Design review: an antibody Fv against a C-type lysozyme inhibitor domain protein

The surface this binder covers is a patch of neighbouring strands and loops with an exposed tryptophan on it. Around that ring lie small hydrophobic side chains, polar groups, open backbone, and both acidic and basic residues. A binder here has to satisfy charge and hydrogen bonding as well as fill space. The target is a C-type lysozyme inhibitor domain-containing protein from Comamonadaceae, and the binder is an antibody Fv with one heavy and one light chain. All structures and binding outcomes described here are computed predictions; none has been measured.

Target sequence: MKALAAAALALACTAGAVTTAHAALRQVQLVCDAVYMPARTSWNRVVDIGYDDKRVRSVSIDGVPVYTFAIAQTVIMTALDNERIQIDTASQTWTSDFRGQATGQGRCERATP

Starting design, heavy then light: VH: QVQLVQSGAEVKKPGESVKVSCKASGYDFADSIIHWVRQAPGQGLEWMGWINVGVDKPQYNEKFKGRVTITADKSTSTAYMELSSLRSEDTAVYYCARLRPPENYWGQGTTVTVSS VL: DIQMTQSPSSLSASVGDRVTITCKASQNIYSNLAWYQQKPGKAPKLLISSSNSLASGVPSRFSGSGSGTDFTLTISSLQPEDFATYFCQQYSGSPYTFGQGTKVEIK

Predicted starting complex, target first:
């Protein structure tokens, strides 16, 4: 089960939903501890994902809405501020490329409300 | 190498507007975020807003909302900050900046003096 | 918005002193904090990113620590060229906000 599909399915299971009726847009926040090579600098990337039972509706990175993103299976692909970004919601990983000069990699965890 | 070159100093009267330019080079301006920060004499740094150039969407510090307009021209790689209804307390050095760690680049600053 | 509060607002110290400046965030910013040095008439200069990572060319007497909400900049042995104002800045969430600054004066 893919992380976005798993997140939607887990929310449905957690809420006890047994129908296709959907009451509201849901939110999840991931915090990704990215380490950028070659300099080895850390940056905690905050990812806000709005979704419903059918799809991802919104993505924000570090509080910045991204208006163009693609979903391939469990992977959110986008770009922001000279950085190309992939967030695999199943493996909960961040990978990115900044201007061909730095690569970020790290694990993501759900933020506890 | 990244450079941010700003327009020259301005002297204005209260009630007028000022528009400061910031020409960028050395990176992909069209898909970037650029910030505007000001500093009054003897004071700290005050974030005014930014623009996400790629989608042409600014965000403003609420203190300045209604008086500040931030725009960008992709064809000239130039960002602009316009502050209207100027007051004497708007006298400051205005900076454009790339504030994405580890990348940190500031324009040279534009002194705006508002006096009657 | 995430507010950043620095302490002290100013201090005086002698060459060779250990100087400590603190910065407190109104909410968790993880380690997404930068420290800047600014001298009169100049744009700010980055000293530290990621709470504790020294920027290129910055002397090793500068160091940073902290995570979450409480952060510290330390100058282990103050030099005459360290007379400046120091700012913290968070980049965990938009808008990216600054502390109000700490002026360091050399006695």
């Amino acid at each position: 089960m893919k992380a976005l599909a798993a997140a939607a399915l887990a929310l449905a299971c957690t809420a006890g939903a047994v129908t296709t009726a959907h009451a509201a847009l849901r939110q999840v926040q991931l915090v990704c501890d990215a380490v950028y090579m070659p300099a080895r600098t850390s940056w905690n990337r905050v990812v806000d994902i709005g979704y419903d039972d059918k799809r991802v509706r919104s993505v924000s990175i570090d509080g910045v809405p991204v208006y163009t993103f693609a979903i391939a299976q469990t992977v959110i692909m986008t770009a922001l501020d000279n950085e190309r970004i992939q967030i695999d919601t199943a493996s909960q990983t961040w990978t990115s490329d900044f201007r061909g000069q730095a690569t970020g990699q790290g694990r993501c965890e759900r933020a506890t409300p | 190498q990244v450079q941010l070159v700003q327009s020259g100093a301005e002297v204005k009267k209260p009630g007028e507007s000022v528009k400061v330019s910031c020409k960028a080079s050395g990176y992909d301006f069209a898909d970037s975020i650029i910030h505007w920060v000001r500093q009054a004499p003897g004071q700290g740094l005050e974030w005014m807003g930014w623009i996400n150039v790629g989608v042409d969407k600014p965000q403003y510090n609420e203190k300045f909302k209604g008086r500040v307009t931030i725009t960008a021209d992709k064809s000239t790689s130039t960002a602009y900050m316009e502050l209207s209804s100027l007051r004497s307390e708007d006298t400051a050095v205005y900076y454009c900046a790339r504030l994405r760690p580890p990348e940190n680049y500031w324009g040279q600053g534009t002194t705006v003096t508002v006096s009657s | 918005d995430i507010q950043m509060t620095q302490s002290p607002s100013s201090l005086s110290a002698s060459v060779g002193d250990r100087v400590t400046i603190t910065c407190k965030a109104s909410q968790n910013i993880y380690s997404n904090l930068a420290w800047y040095q600014q001298k009169p008439g100049k744009a700010p200069k980055l000293l530290i990113s990621s709470s504790n990572s020294l920027a290129s060319g910055v002397p090793s007497r500068f160091s940073g620590s902290g995570s979450g909400t409480d952060f510290t900049l330390t100058i282990s042995s103050l030099q005459p060229e360290d007379f400046a104002t120091y700012f913290c800045q968070q980049y965990s969430g938009s808008p990216y906000t600054f502390g109000q600054g700490t002026k360091v004066e050399i006695k």

Residues are numbered sequentially along each chain, not by an antibody scheme. In the starting model, the heavy chain reaches the loop around target D81 and N82. Its I33 packs on target V64 and D81, and its R98 forms a salt bridge with D81. The light chain sits over target W43 and N44, where its Y91 packs on W43 and its N32 contacts both. Each candidate below is compared with the running best, which at first is this starting design.

The first candidate makes one change, light S92A, in CDR-L3. S92 sits near target V46 and D62 but makes only slight contact with them. Note re S92A: it is predicted to improve affinity for the target, so the change is carried forward. A92 still makes only slight contact, now with G63 as well. Elsewhere, heavy D31 gains hydrogen bonds to D81, while heavy R100 gives up W43, F98 and its salt bridge with E83. A plausible reason is that alanine removes a polar hydroxyl that had no clear partner on the target.

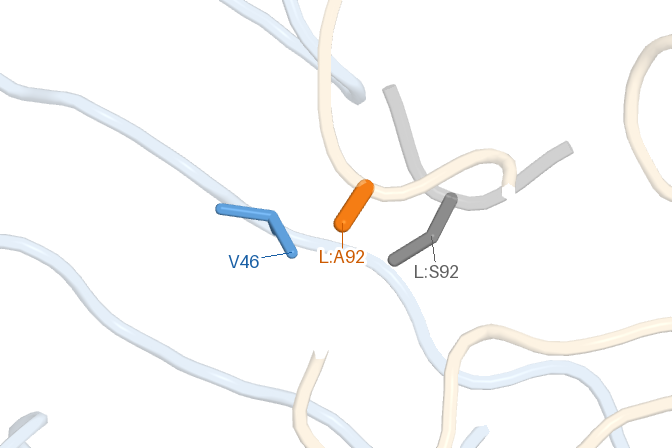
Light S92A, with the old side chain in gray, the new one in orange and target residue V46 in blue. These views use one predicted model apiece and draw its polar contacts as dashes; the text counts only contacts that most of the models share.

The next candidate carries heavy E103F, in CDR-H3. In the running best, E103 packs on target F98. The model says E103F leaves the predicted interface with the target about as strong as before, and the running best stays as it was. F103 packs on F98 and also reaches A102, but heavy Y105 loses its contacts with F98 and R99. The likely reading is that added aromatic packing offsets contacts lost nearby.

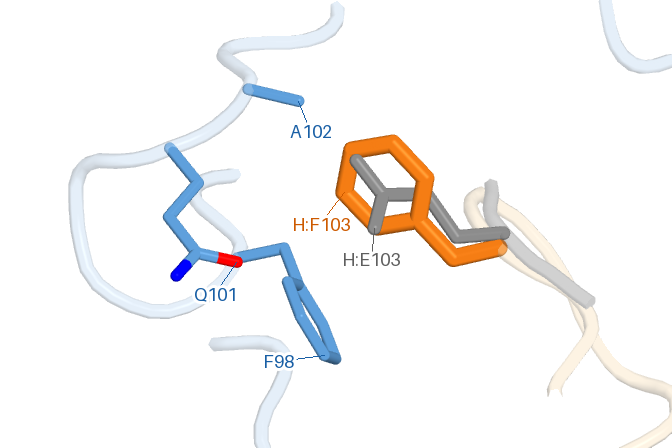
Heavy E103F beside target residues F98, Q101 and A102.

Two changes come together next: heavy R100P, in CDR-H3, and light A92S, which restores the starting residue. R100 forms salt bridges with target D62 and D81 and packs on L80, although it also sits near the like-charged R45. A92 touches V46, D62 and G63 lightly. With both in place, the binder is predicted to underperform the running best, and neither is kept. P100 has no lasting contact with the target, and S92 is back to a slight touch on V46 and D62. Proline has no charge with which to replace the salt bridges, which may explain part of the loss, but the pair does not separate the two effects.

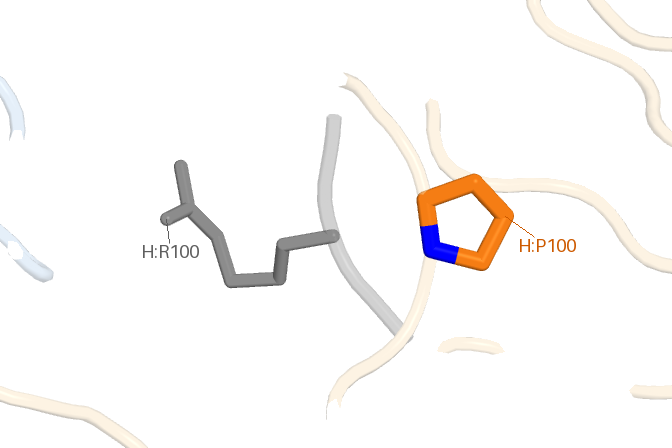
Heavy R100P, with the old binder laid onto the new pose; no target residue is close enough to be drawn.

Another paired candidate combines heavy G26A, in CDR-H1, with light S49R, in the framework. The backbone of G26 hydrogen-bonds to target R99. The side chain of S49 hydrogen-bonds to the backbone of S42, and the residue packs on W43. Note re G26A with S49R: the pair is predicted to weaken affinity for the target greatly, and it is dropped. A26 loses its bond to R99, and R49 packs on T41 instead of its former partners. Arginine is far bulkier than serine and may fit poorly there, but the blame cannot be divided between the two changes.

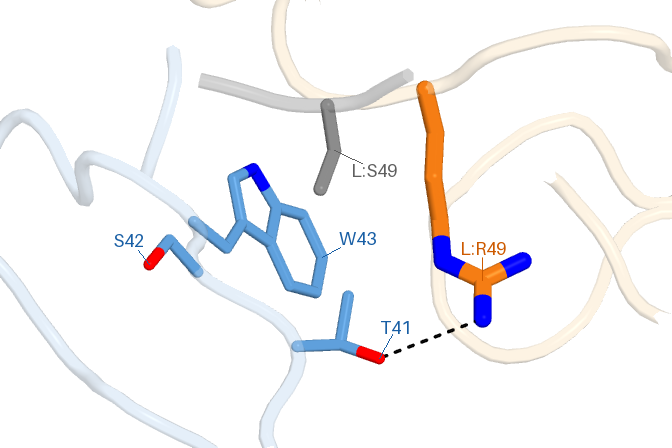
Light S49R near target residues T41, S42 and W43.

Heavy D31H is tried alone, in CDR-H1. D31 hydrogen-bonds to D81 and N82 through both its backbone and its side chain. The model says D31H greatly weakens the predicted interface with the target, so the aspartate stays. H31 keeps backbone bonds to both residues but loses those made by the side chain. Heavy G26 and Y27 also lose contacts with R99 and N82. The lost side-chain hydrogen bonds are the likeliest cause.

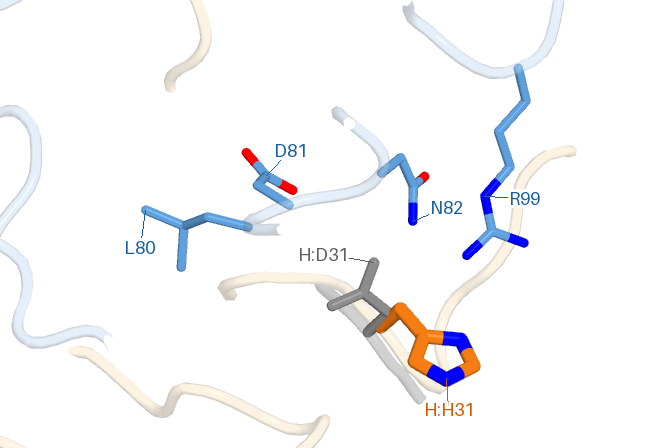
Heavy D31H near target residues L80, D81, N82 and R99.

The following candidate pairs light S50I, in CDR-L2, with light Y91L, in CDR-L3. The side chain of S50 hydrogen-bonds to the backbone of S42, W43 and N44, while Y91 packs on W43. With S50I and Y91L in place, the binder is predicted to fall far behind the running best, and both are rejected. I50 still packs on S42 and W43 but makes none of the hydrogen bonds; L91 leaves W43 and only grazes D62. Isoleucine cannot form side-chain hydrogen bonds and leucine has no aromatic ring, so either loss could matter, and their shares are unknown.

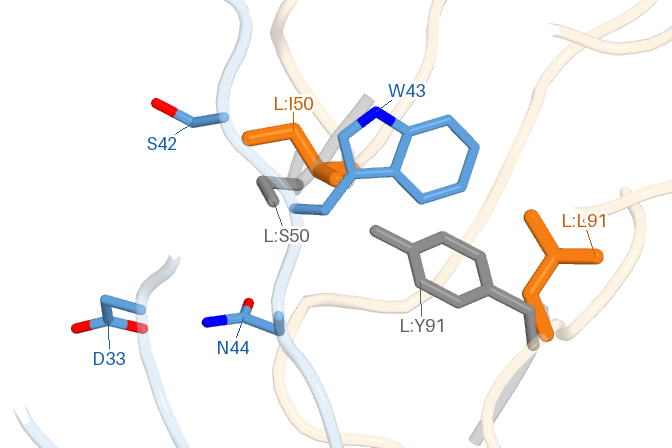
Light S50I and Y91L near target residues D33, S42, W43 and N44.

Light S94M is a single change in CDR-L3. S94 makes slight contact with target G63. Note re S94M: it is predicted to weaken affinity for the target, and the serine is retained. M94 touches G63 no more firmly, while heavy Y27, D31 and Y105 lose contacts with N82, D81 and F98. The longer side chain probably adds bulk without earning any packing.

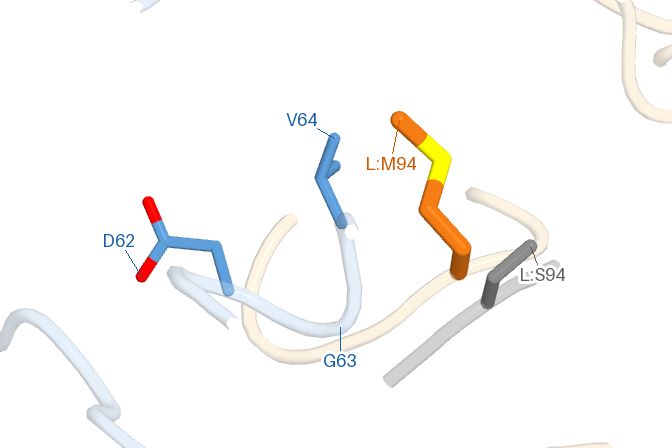
Light S94M near target residues D62, G63 and V64.

Light L54D, in CDR-L2, is also tried alone. The contact L54 makes is a backbone hydrogen bond to T41. The model says L54D leaves the predicted strength of the interface about unchanged, and it is not carried forward. D54 only brushes T41. Since the leucine side chain had no notable contact of its own, replacing it probably costs little.

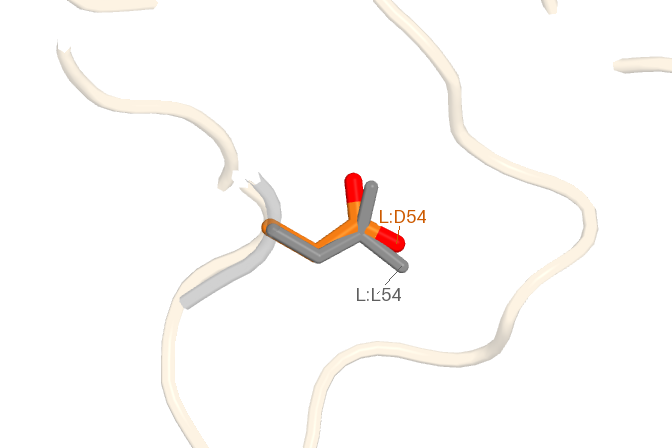
Light L54D; no target residue is close enough to be drawn.

Heavy I33K, in CDR-H1, then arrives with light N32Y, in CDR-L1. I33 packs on V64, L80 and D81, and its backbone hydrogen-bonds to D81. N32 packs on N44 and hydrogen-bonds to both its side chain and its backbone. With the two changes in place, the binder is predicted to underperform the running best by a wide margin, and neither is kept. K33 keeps V64 and D81 but loses L80; Y32 moves to V46 and D62 and gives up N44. A charged lysine probably suits the hydrophobic contacts less well than isoleucine, though the tyrosine may be equally at fault.

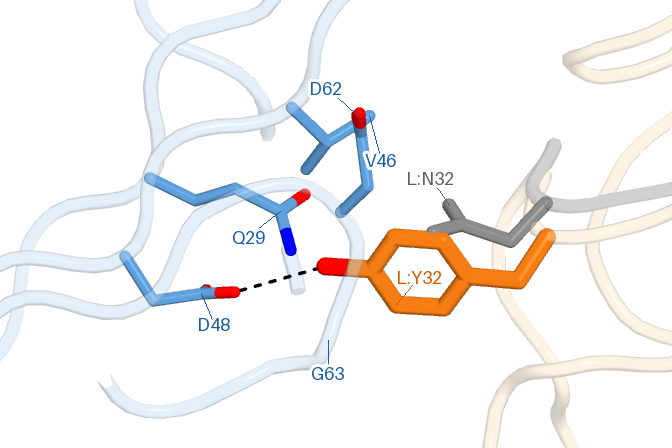
Light N32Y, with the old binder laid onto the new pose, near target residues Q29, V46, D48, D62 and G63.

Light S53F is a single change in CDR-L2. The side chain of S53 hydrogen-bonds to the backbone of S42, and the residue packs there too. Note re S53F: it is predicted to weaken affinity for the target greatly, and the running best stands. F53 packs on T41 instead, and the whole binder shifts on the target. Heavy R100 regains W43, F98 and E83, while heavy Y27 and D31 lose contacts. Phenylalanine is much larger than serine and cannot replace its hydrogen bond, which probably favors the displaced pose.

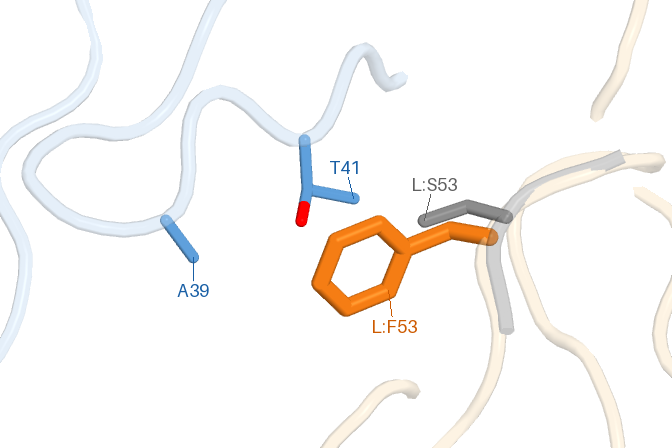
Light S53F, with the old binder laid onto the new pose, near target residues A39 and T41.

Heavy S32Y is tried in CDR-H1. S32 lies close to D81 and N82 with only slight contact. The model says S32Y greatly weakens the predicted interface with the target, so the change is not kept. Yet Y32 packs on both residues and hydrogen-bonds to N82. The cost appears next door, where heavy G26 and Y27 lose their contacts with R99 and N82. The extra bulk may crowd out this neighbouring network.

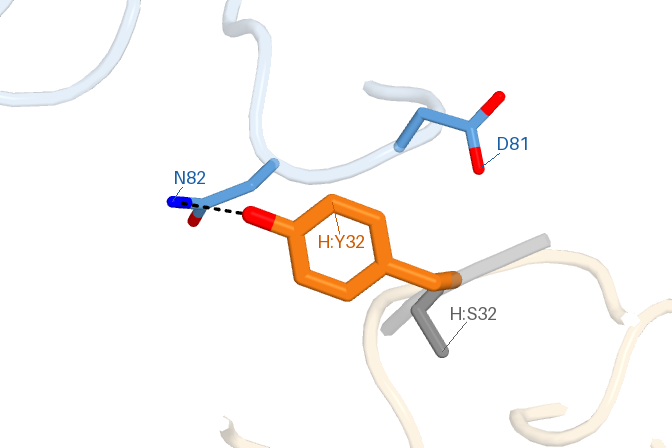
Heavy S32Y near target residues D81 and N82.

The same position is tested with heavy S32H, replacing the same lightly touching serine. With S32H in place, the binder is predicted to underperform the running best severely, and it too is set aside. H32 packs on D81 and N82, but the pose moves and G26 and Y27 again lose their contacts. Histidine is also much larger than serine, which again points to crowding.

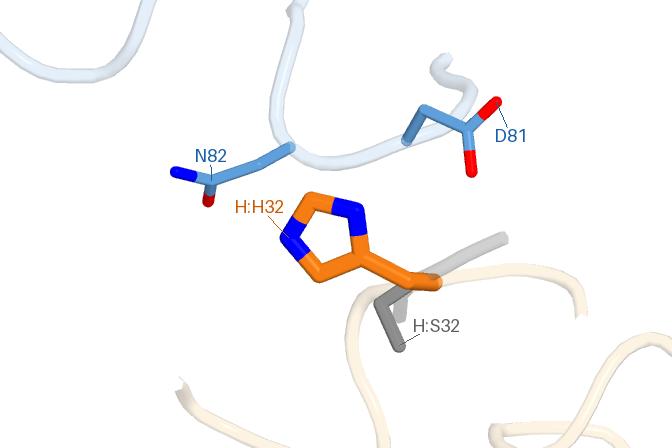
Heavy S32H near target residues D81 and N82.

Next come heavy R98G, in CDR-H3, and light S50L, in CDR-L2. R98 forms a salt bridge with D81, hydrogen-bonds to its backbone, and packs on D81 and F98. S50 has the hydrogen bonds to S42, W43 and N44 described earlier. Note re R98G with S50L: the pair is predicted to reduce affinity for the target greatly, and neither is adopted. G98 has no lasting target contact, and L50 keeps only its packing on W43. Heavy R100 gains contacts with W43, D81 and E83, evidently without making up the difference. Glycine cannot supply the lost positive charge, a likely factor, but S50L may contribute too.

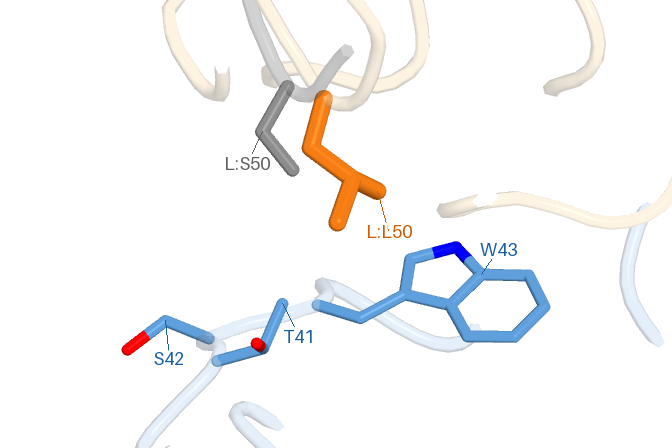
Light S50L, with the old binder laid onto the new pose, near target residues T41, S42 and W43.

Heavy I33R tests CDR-H1 position 33 by itself. The isoleucine it replaces packs on V64, L80 and D81. The model says I33R greatly weakens the predicted interface with the target, and the isoleucine stays. No reliable placement of the binder emerges, so there are no new contacts to interpret. A large, charged arginine is probably a poor replacement for a compact hydrophobic side chain here.

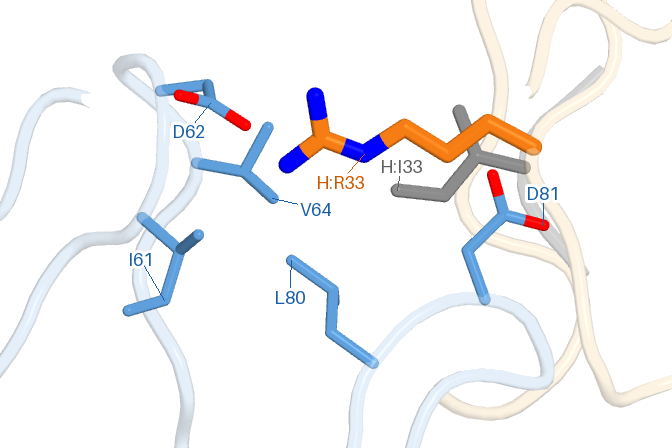
Heavy I33R, laid onto the earlier design's pose, near target residues I61, D62, V64, L80 and D81.

Heavy S32P returns to the serine beside D81 and N82. With S32P in place, the binder is predicted to do far worse than the running best, which remains unchanged. Again the prediction settles on no dependable pose, so contacts cannot explain the result. Proline restricts the backbone, which may disturb a loop that relies on backbone hydrogen bonds.

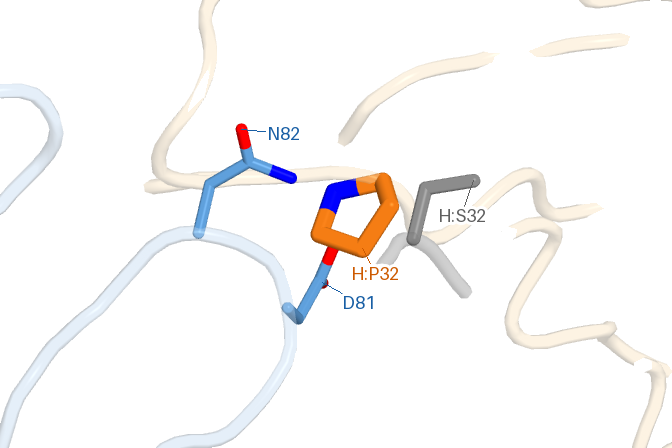
Heavy S32P, laid onto the earlier design's pose, near target residues D81 and N82.

Another light-chain pair joins N32S, in CDR-L1, to S94A, in CDR-L3. N32 packs on N44 and hydrogen-bonds to its side chain and backbone; S94 touches G63 slightly. Note re N32S with S94A: together they are predicted to improve affinity for the target, and both are carried forward. S32 keeps a hydrogen bond to N44, A94 lightly touches D62 and G63, and heavy R100 gains packing on V64. Two smaller side chains may let the surfaces settle more closely, but neither change can claim the gain alone.

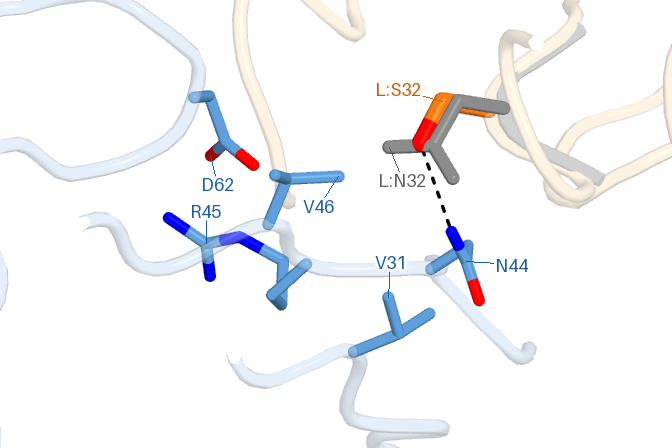
Light N32S near target residues V31, N44, R45, V46 and D62.

The last candidate pairs heavy D31L, in CDR-H1, with light S50W, in CDR-L2. D31 holds D81 and N82 through several hydrogen bonds; S50 packs on S42 and W43 and hydrogen-bonds to the backbone of N44. The model says D31L with S50W greatly weakens the predicted interface with the target, and both are discarded. No trustworthy pose results, so no new contacts can be described. Leucine cannot make the aspartate's side-chain hydrogen bonds, a plausible contributor, but the bulky tryptophan could be another.

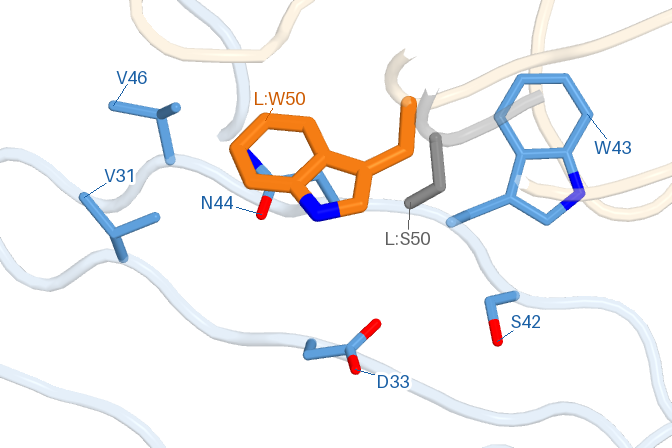
Light S50W, laid onto the earlier design's pose, near target residues V31, D33, S42, W43, N44 and V46.

The overall best is therefore the starting design with light S92A, N32S and S94A. It is predicted to bind far better than the start, with a confidently modelled interface.

Final design, heavy then light: VH: QVQLVQSGAEVKKPGESVKVSCKASGYDFADSIIHWVRQAPGQGLEWMGWINVGVDKPQYNEKFKGRVTITADKSTSTAYMELSSLRSEDTAVYYCARLRPPENYWGQGTTVTVSS VL: DIQMTQSPSSLSASVGDRVTITCKASQNIYSSLAWYQQKPGKAPKLLISSSNSLASGVPSRFSGSGSGTDFTLTISSLQPEDFATYFCQQYAGAPYTFGQGTKVEIK

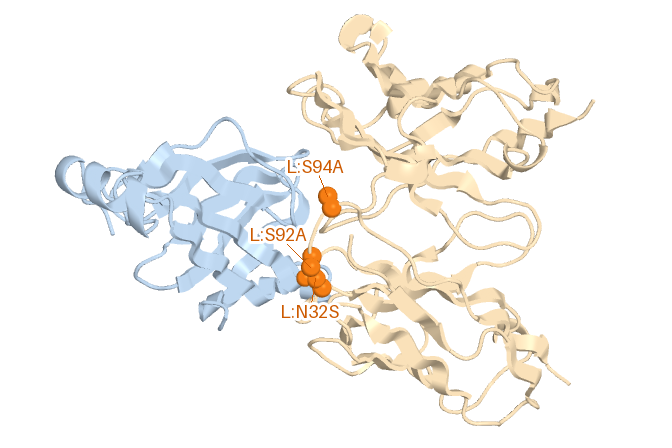
The whole final complex, with the target in pale blue, the binder in pale orange and the side chains that differ from the start as orange spheres.

For this target, the predictions favor protecting the heavy-chain contacts around D81, N82 and R99. Position 31 wants an aspartate that can hydrogen-bond through its side chain; histidine alone fares far worse. Position 32 wants the small serine, since tyrosine, histidine and proline each fail badly, even when they add contacts. Position 33 wants a compact hydrophobic residue facing V64 and L80: arginine alone is strongly disfavored, and lysine does badly in a pair. Arginines at 98 and 100 suit the acidic D81, with D62 also within reach of R100, but their replacements were tested only alongside other changes. Position 103 appears to accept either glutamate or phenylalanine.

On the light chain, small polar residues suit the area around S42 to N44. Serine at 53 is favored over phenylalanine, and serines at 49 and 50 look worth keeping, though their replacements always came with a second change. Y91 offers an aromatic face to W43, with the same caution. At 92, alanine is favored over serine. At 94, methionine is disfavored, while alanine did well only together with serine at 32. Position 54 tolerates aspartate. Above all, avoid bulk at the tightly placed serines and charge in place of heavy I33, and do not assume that a new contact pays for the ones it displaces.